The target was SKP1-like protein from Camelineae.

Target sequence: MSAKIIKLKSSDGESFEIKEEAARQSQTIFHLIDDDCTDKEIPVPNVTGKILSMVVEYLNKHHVGDANPSTDEDLKKWDAEFMQIDQSTIFDLIMAANHLNIKSLTDLTCQTVADMIKEETPKQIRQRFNIENDFTPEEEKAVLKNYQKAFE

Starting binder sequence: RLRRRLERGRRRARRRGDDVAVQRYDILLLVYDNLDRQARESAPPGESEEAREARVEEEMFGRPNHALLPRQ

Predicted structure:
């Protein structure tokens, strides 16, 4: 069980190796292992090598194996440092975590995005996410009036 | 309801071919759904759907902008 190595290939052709135990945290990757094709590279579509390297790093840090596992405090500190990355990388990582069905990474990245936009107005959020304003003039007036009351 | 507004925005972005906006709406929907799941898991007995939605909006945006006003 331990020490078995799974080979992954990113959508842009970069290759990575990961312990099978760490790969089990991704249901998508794990289901691809079941046919005993472990000597083949498993393609990971729609995930670039940059993002896949980060996914592998996360999975290696968080797996429970026969090595000395990290404490909960260690993992919390590591996660905080791991999320000190730019917005576009966080967005790519959240999409990859969801695509690969890695629940803990999805939870981490979703909370990071929520924390980034906490305290922002709807206008600021629309600007950050390049979202079209879909309010009617009447709706926008009501939202702005109500927003002003929230600060009085 | 915030989720329906996000879904509508994504649908409009998809129709106009704006793949970046579609991705951004997908991200916001994932964040919303993740927080909504957590809110349901921690829901006090008898909490209304409206109160839960306000908690999700607060966690996601820092304040329930529309929870400060009567619903109509």
């Amino acid at each position: 069980m331990s020490a078995k190595i799974i080979k992954l290939k990113s959508s842009d052709g970069e290759s990575f190796e990961i312990k099978e135990e760490a790969a089990r945290q991704s249901q998508t990757i794990f289901h691809l292992i079941d046919d005993d094709c472990t000597d083949k590279e498993i393609p990971v579509p729609n995930v670039t090598g940059k993002i896949l390297s980060m996914v592998v790093e996360y999975l290696n840090k968080h797996h429970v194996g026969d090595a000395n596992p990290s404490t909960d405090e260690d993992l919390k500190k590591w996660d905080a440092e791991f999320m000190q990355i730019d917005q576009s990388t966080i967005f790519d990582l959240i999409m990859a975590a969801n695509h690969l069905n890695i629940k803990s990474l999805t939870d981490l990245t979703c909370q990071t995005v929520a924390d980034m936009i906490k305290e922002e107005t709807p206008k600021q959020i629309r600007q950050r996410f390049n979202i079209e304003n879909d309010f009617t003039p009447e709706e926008e007036k009501a939202v702005l009036k109500n927003y002003q009351k929230a600060f009085e | 309801r915030l989720r329906r507004r996000l879904e509508r925005g994504r649908r409009r972005a998809r129709r106009r071919g704006d793949d970046v906006a579609v991705q951004r709406y997908d991200i916001l929907l994932l964040v919303y759904d993740n927080l909504d799941r957590q809110a349901r898991e921690s829901a006090p007995p008898g909490e209304s759907e409206e109160a839960r939605e306000a908690r999700v909006e607060e966690e996601m945006f820092g304040r329930p902008n529309h929870a400060l006003l009567p619903r109509q």

All structures and binding effects here are model predictions, and experiments might show otherwise.

## Design 1

In I27L+M60N+N65D, binder Ile27 had packed against target Phe91, Ile94 and Met95, while Met60 and Asn65 made only glancing contacts. In silico, affinity fell below that of the starting baseline. Leu27 additionally reached target Phe129, but binder Phe61 lost target Ile125, and Arg63 lost target Phe151. These losses may have outweighed the gains.

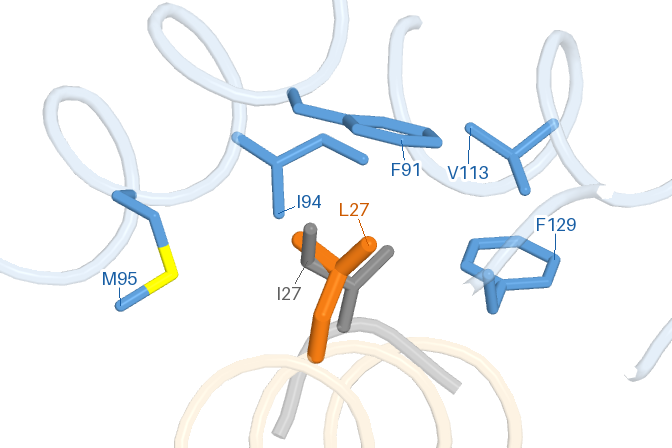
I27L (old side chain gray, new orange) with target residues in blue, including Phe91, Ile94, Met95 and Phe129. In every panel, a dashed line is a polar contact in that particular model; the discussion ignores those that don't recur across predictions.

## Design 2

L28T+E59Q replaced Leu28, which lay on target Phe129 and Ile131, and Glu59, which grazed target Gln111, Ala114 and Lys118. Predicted affinity worsened. Thr28 lost target Phe129, suggesting that a small polar residue covered this hydrophobic patch poorly, although removing the Glu59 charge may also have mattered.

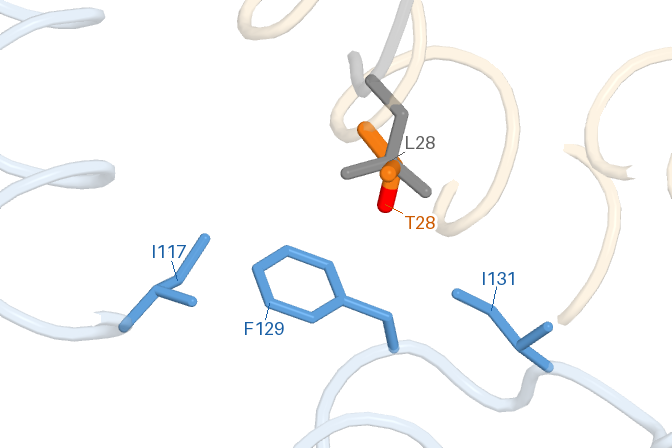
L28T with target Phe129 and Ile131.

## Design 3

Y25I+L28R+L69I changed Tyr25 and Leu28, both against target Ile131, and Leu69, which had no stable contact. Modelled binding deteriorated sharply, and the binder could not be placed reliably. Burying a charge at position 28 was a plausible but unisolated cause.

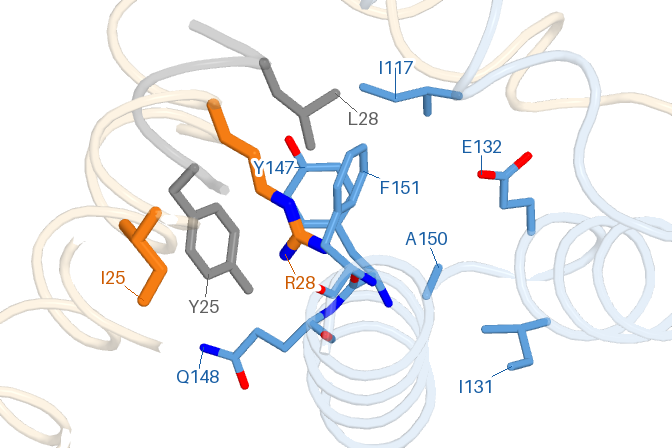
L28R and Y25I with target residues including Ile117, Ile131 and Glu132.

## Design 4

R12N+R16I+Y25H replaced two helix 1 arginines, paired with target Asp134 and Glu132, and the tyrosine on target Ile131. Computed binding came out weaker than the baseline. Both salt bridges disappeared and His25 only brushed target Ile131, so poorer packing there may have contributed.

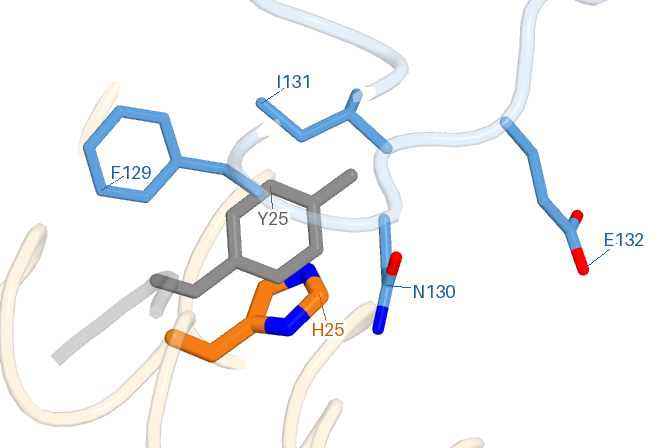
Y25H with target Phe129, Asn130, Ile131 and Glu132.

## Design 5

Q23E altered a helix 2 glutamine that skimmed target Asp92 and Met95. In silico, it lowered affinity. The new carboxylate sat near target Asp92, making charge repulsion the likely reason.

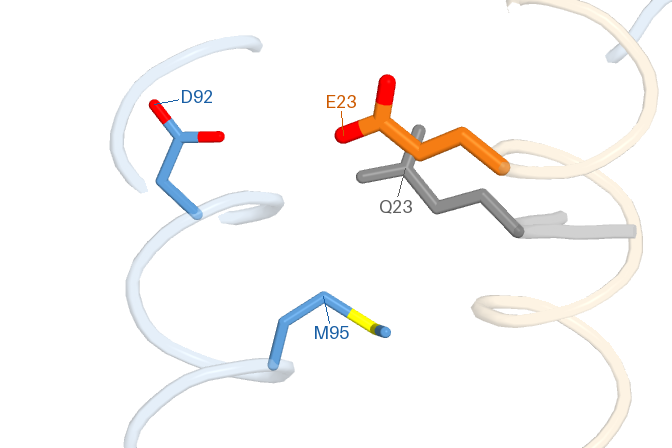
Q23E with target Asp92 and Met95.

## Design 6

Q23R+P64L changed the same glutamine and a loop proline with no lasting target contact. Predicted affinity improved, and this became the baseline. Arg23 formed a salt bridge with target Asp92, and Leu64 packed against target Tyr147 and Phe151. Either the complementary charge or the added hydrophobic contact could have been responsible.

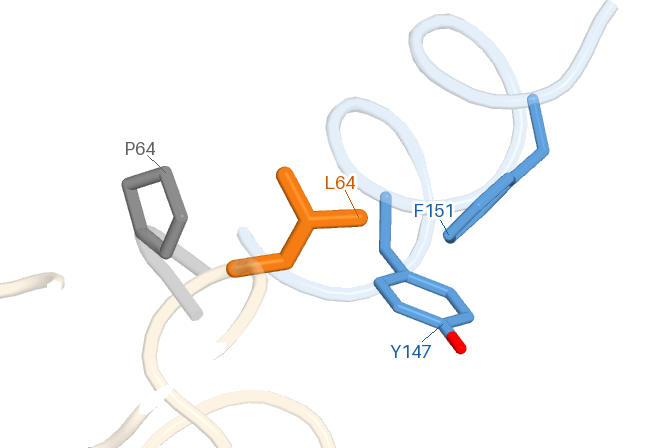
P64L with target Tyr147 and Phe151.

## Design 7

M60V shortened a helix 3 residue that lightly touched target Ala114, Ile117 and Lys118. Modelled binding deteriorated. Val60 packed against target Ala114, but the binder shifted and Leu64 left both its aromatic partners, which probably cost more.

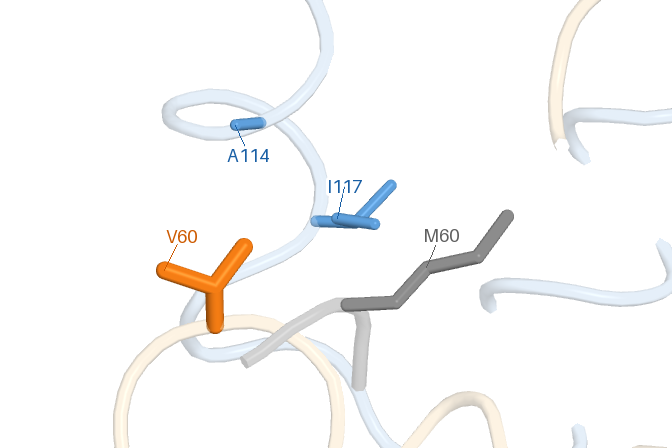
M60V with target Ala114 and Ile117.

## Design 8

R12A+L68Q replaced Arg12, now just grazing target Asp134, and Leu68, at the edge of target Pro122 and Phe135. Computed binding came out much weaker than the baseline. Gln68 only brushed target Thr121, and Leu64 again lost its aromatic partners. A polar residue may have unsettled the loop on this nonpolar surface.

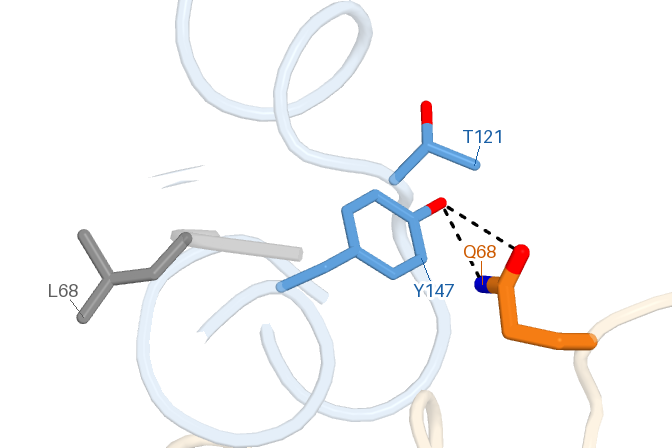
L68Q with target Thr121 and Tyr147, the old binder overlaid on the new pose.

## Design 9

In R24H+V31I+L68I, Arg24 had lain against target Phe91 and Phe129, Val31 against target Cys110, Val113 and Ala114, and Leu68 loosely near target Pro122. In silico, affinity rose, and all three replacements were carried forward.

His24 kept the aromatic contacts and hydrogen-bonded to target Asn130 and the Phe129 backbone. Ile31 exchanged target Ala114 for Ile94, and Ile68 settled onto target Pro122 and Ile125. Each plausibly improved the fit, but none was tested alone.

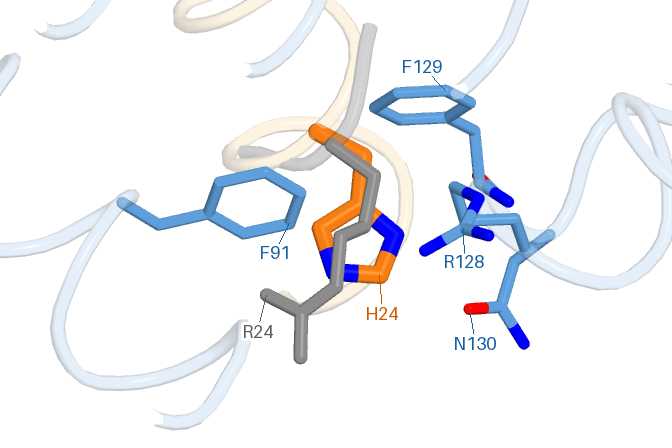
R24H with target Phe91, Arg128, Phe129 and Asn130.

## Design 10

R63A truncated a loop arginine resting on target Tyr147 and Phe151. Predicted affinity worsened. Ala63 contacted target Pro122 instead, and binder His24 and Gln38 lost hydrogen bonds. Alanine was probably too short to cover the aromatic pair.

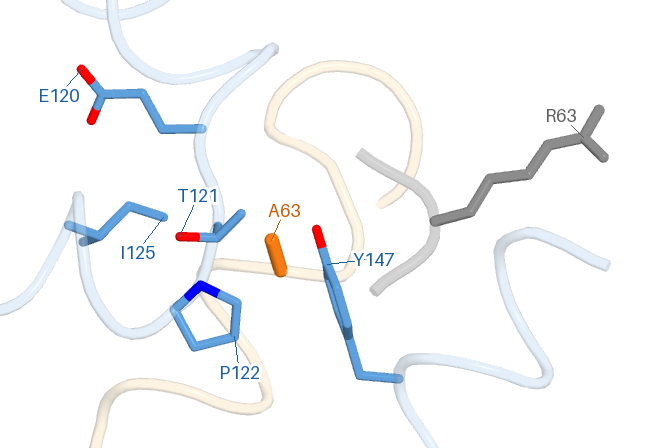
R63A with target Pro122, Ile125 and Tyr147, the old binder overlaid on the new pose.

## Design 11

In R12F+F61R+Q72V, Arg12 had paired with target Glu132, Phe61 had packed against target Ile117 and Ile125, and the Gln72 backbone had bonded to target Asp134. Modelled binding deteriorated greatly. The pose moved, and none of the new residues held a stable contact. Exchanging a hydrophobic anchor for a charge at position 61 was the likeliest cause.

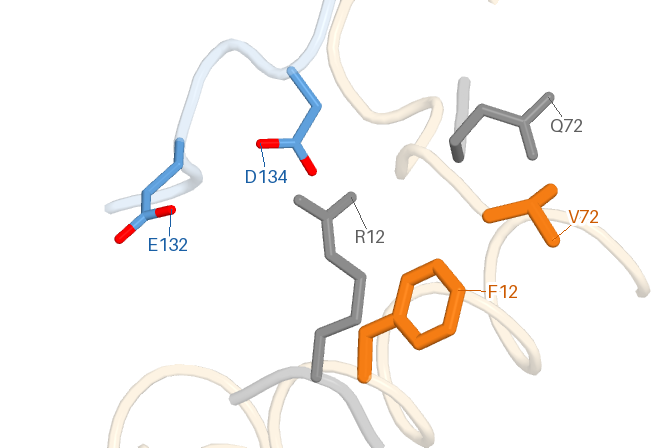
R12F and Q72V with target Glu132 and Asp134.

## Design 12

A21L+A67Y+I68P changed Ala21, just touching target Asn130; Ala67, on target Pro122 and Val143; and Ile68, on target Pro122 and Ile125. Computed binding came out about equal to the baseline, which was retained. Leu21 packed against target Asn130, Tyr67 added target Phe135, and Pro68 kept both partners. Contacts lost along binder helix 2 may have offset the gains.

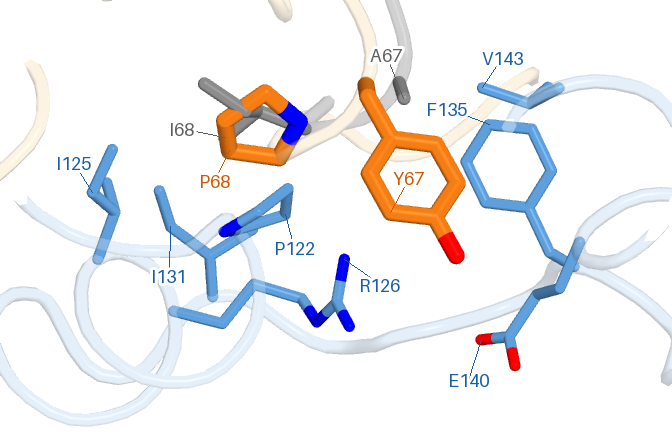
A67Y and I68P with target Pro122, Ile125, Phe135 and Val143.

## Design 13

E41N replaced a helix 2 glutamate in marginal contact with target Lys103. In silico, affinity was essentially unaltered, and the baseline stayed. Asn41 made no steady contact, suggesting that this peripheral position contributed little.

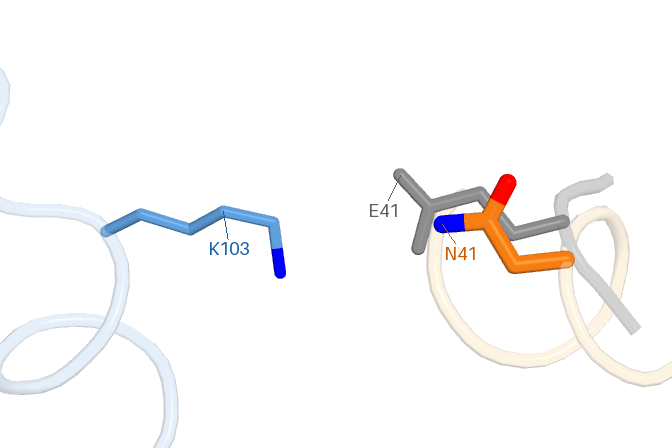
E41N with target Lys103.

## Design 14

In R12D+R16S+R71H, Arg12 and Arg16 had paired with target Glu132, while Arg71 had paired with target Asp134 and Glu139 and lain on Phe135. Predicted affinity was maintained, leaving the baseline in place. The helix 1 salt bridges vanished and so appeared dispensable. His71 retained the arginine's partners through hydrogen bonds and packing.

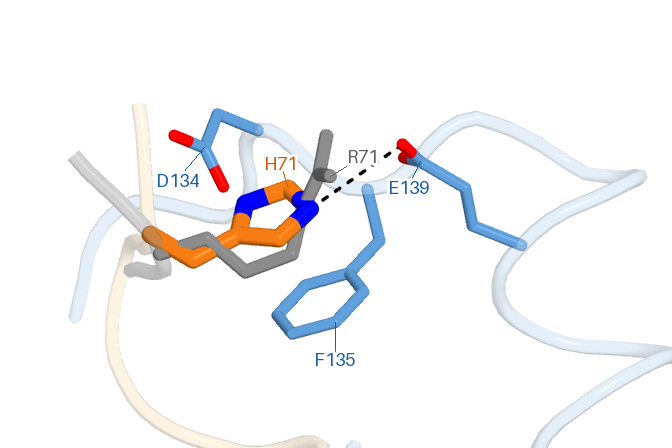
R71H with target Asp134, Phe135 and Glu139.

## Design 15

Y25H+E41S+R71K changed Tyr25, now loosely beside target Ile131 and Glu132; Glu41, near target Lys103; and Arg71, on target Asp134, Phe135 and Glu139. Modelled binding deteriorated. Lys71 lost those contacts despite keeping the charge, so a flat hydrogen-bonding group may have mattered more. His25, still only lightly engaged, could also have contributed.

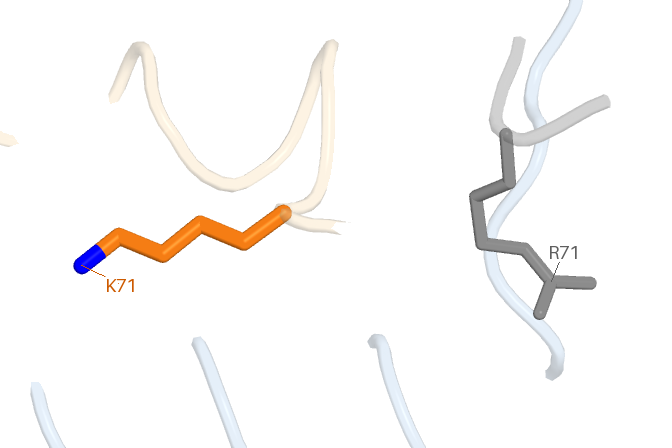
R71K, the old binder overlaid on the new pose, with no target residue near enough to draw.

## Design 16

R63L again replaced the arginine on target Tyr147 and Phe151. Computed binding came out far weaker than the baseline. Leu63 turned to target Ile117, the binder shifted, and several hydrogen bonds broke. As with alanine, the aromatic pair was abandoned, suggesting a need for arginine's reach and flat, charged end.

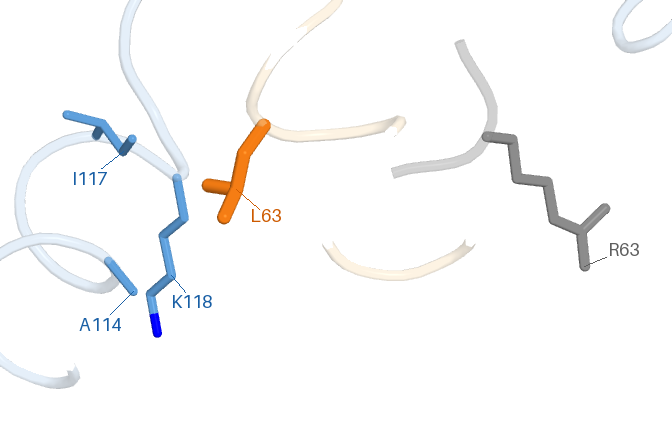
R63L with target Ala114, Ile117 and Lys118.

## Design 17

N34S shortened a helix 2 residue that hydrogen-bonded to target Asp107 and touched Thr106 and Cys110. In silico, affinity rose, and this became the baseline. Ser34 kept the hydrogen bond and the contact with target Cys110. A smaller donor may have fitted more easily, but the contacts did not explain the gain.

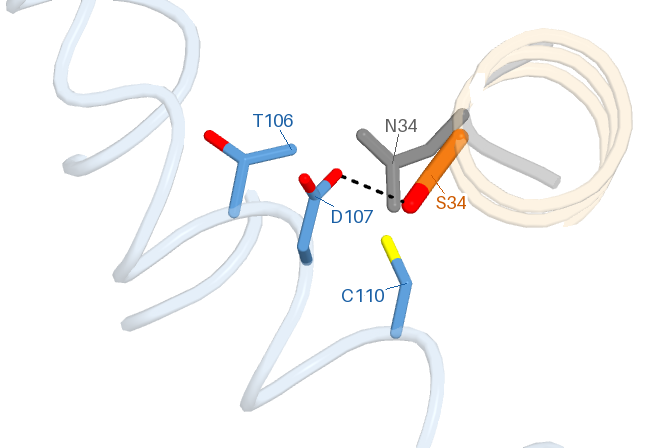
N34S with target Thr106, Asp107 and Cys110.

## Design 18

In R12Y+L30F+F61I, Arg12 had grazed target Glu132, Leu30 had lain on target Ile94 and Asn98, and Phe61 on target Ile117 and Ile125. Predicted affinity worsened greatly. Phe30 added target Met95, but Ile61 lost its hold, and binder Glu59 parted from target Gln111 and Lys118. As in design 11, removing the Phe61 ring was a likely cause, though not isolated.

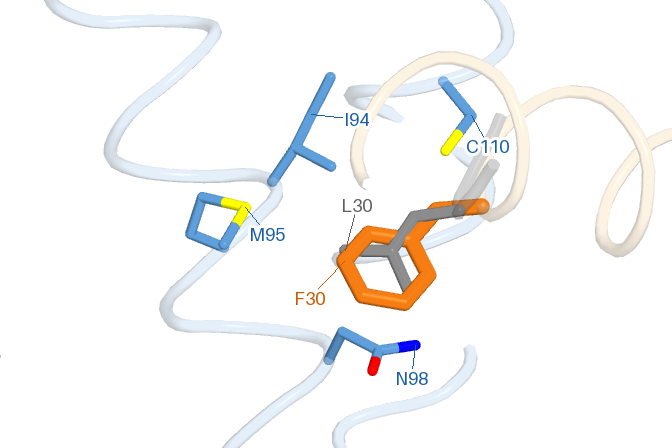
L30F with target Ile94, Met95, Asn98 and Cys110.

## Design 19

L35V trimmed a helix 2 leucine that skimmed target Gln111 and Ala114. Modelled binding deteriorated. Val35 made similarly light contact, but the pose shifted and binder Glu59 lost its hydrogen bond and salt bridge. The leucine may have helped position the binder's helices.

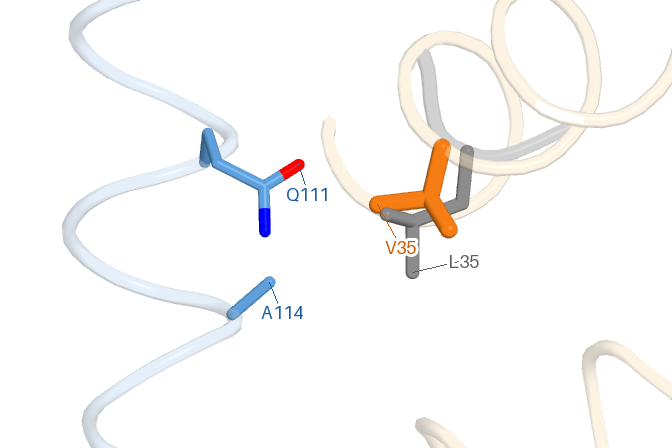
L35V with target Gln111 and Ala114, the old binder overlaid on the new pose.

## Final design and target preferences

Design 17 was best overall, carrying Q23R+R24H+V31I+N34S+P64L+L68I. Its interface was modelled with confidence, and its predicted binding far exceeded that of the start.

Final binder sequence: RLRRRLERGRRRARRRGDDVAVRHYDILLLIYDSLDRQARESAPPGESEEAREARVEEEMFGRLNHAILPRQ

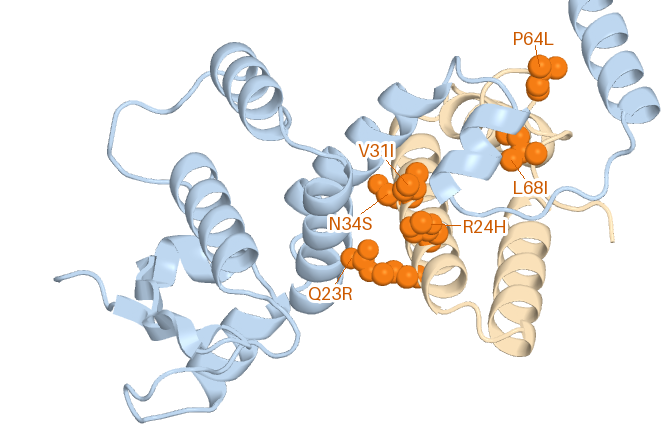
The final complex, with the target pale blue, the binder pale orange and side chains changed from the start as orange spheres.

The predictions favored a hydrophobic face on binder helix 2, with Ile27, Leu28, Leu30 and Ile31 covering target Phe91, Ile94, Met95, Cys110, Val113 and Phe129. Around it, they favored a positive residue at 23 opposite target Asp92, histidine at 24 beside target Phe129 and Asn130, and a small hydrogen-bond donor at 34 facing target Asp107.

Further along the binder, they favored an aromatic ring at 61 on target Ile117 and Ile125, arginine at 63 and leucine at 64 near target Tyr147 and Phe151, a nonpolar residue at 68, and arginine or histidine at 71. Several of these preferences rested on combined replacements. Binder positions 12, 16 and 41 appeared tolerant.

The predictions disfavored a negative charge at binder position 23, polar residues at 28 or 68, loss of Tyr25, Phe61 or Arg63, and valine at 35 or 60, where even lightly contacting side chains seemed to hold the pose.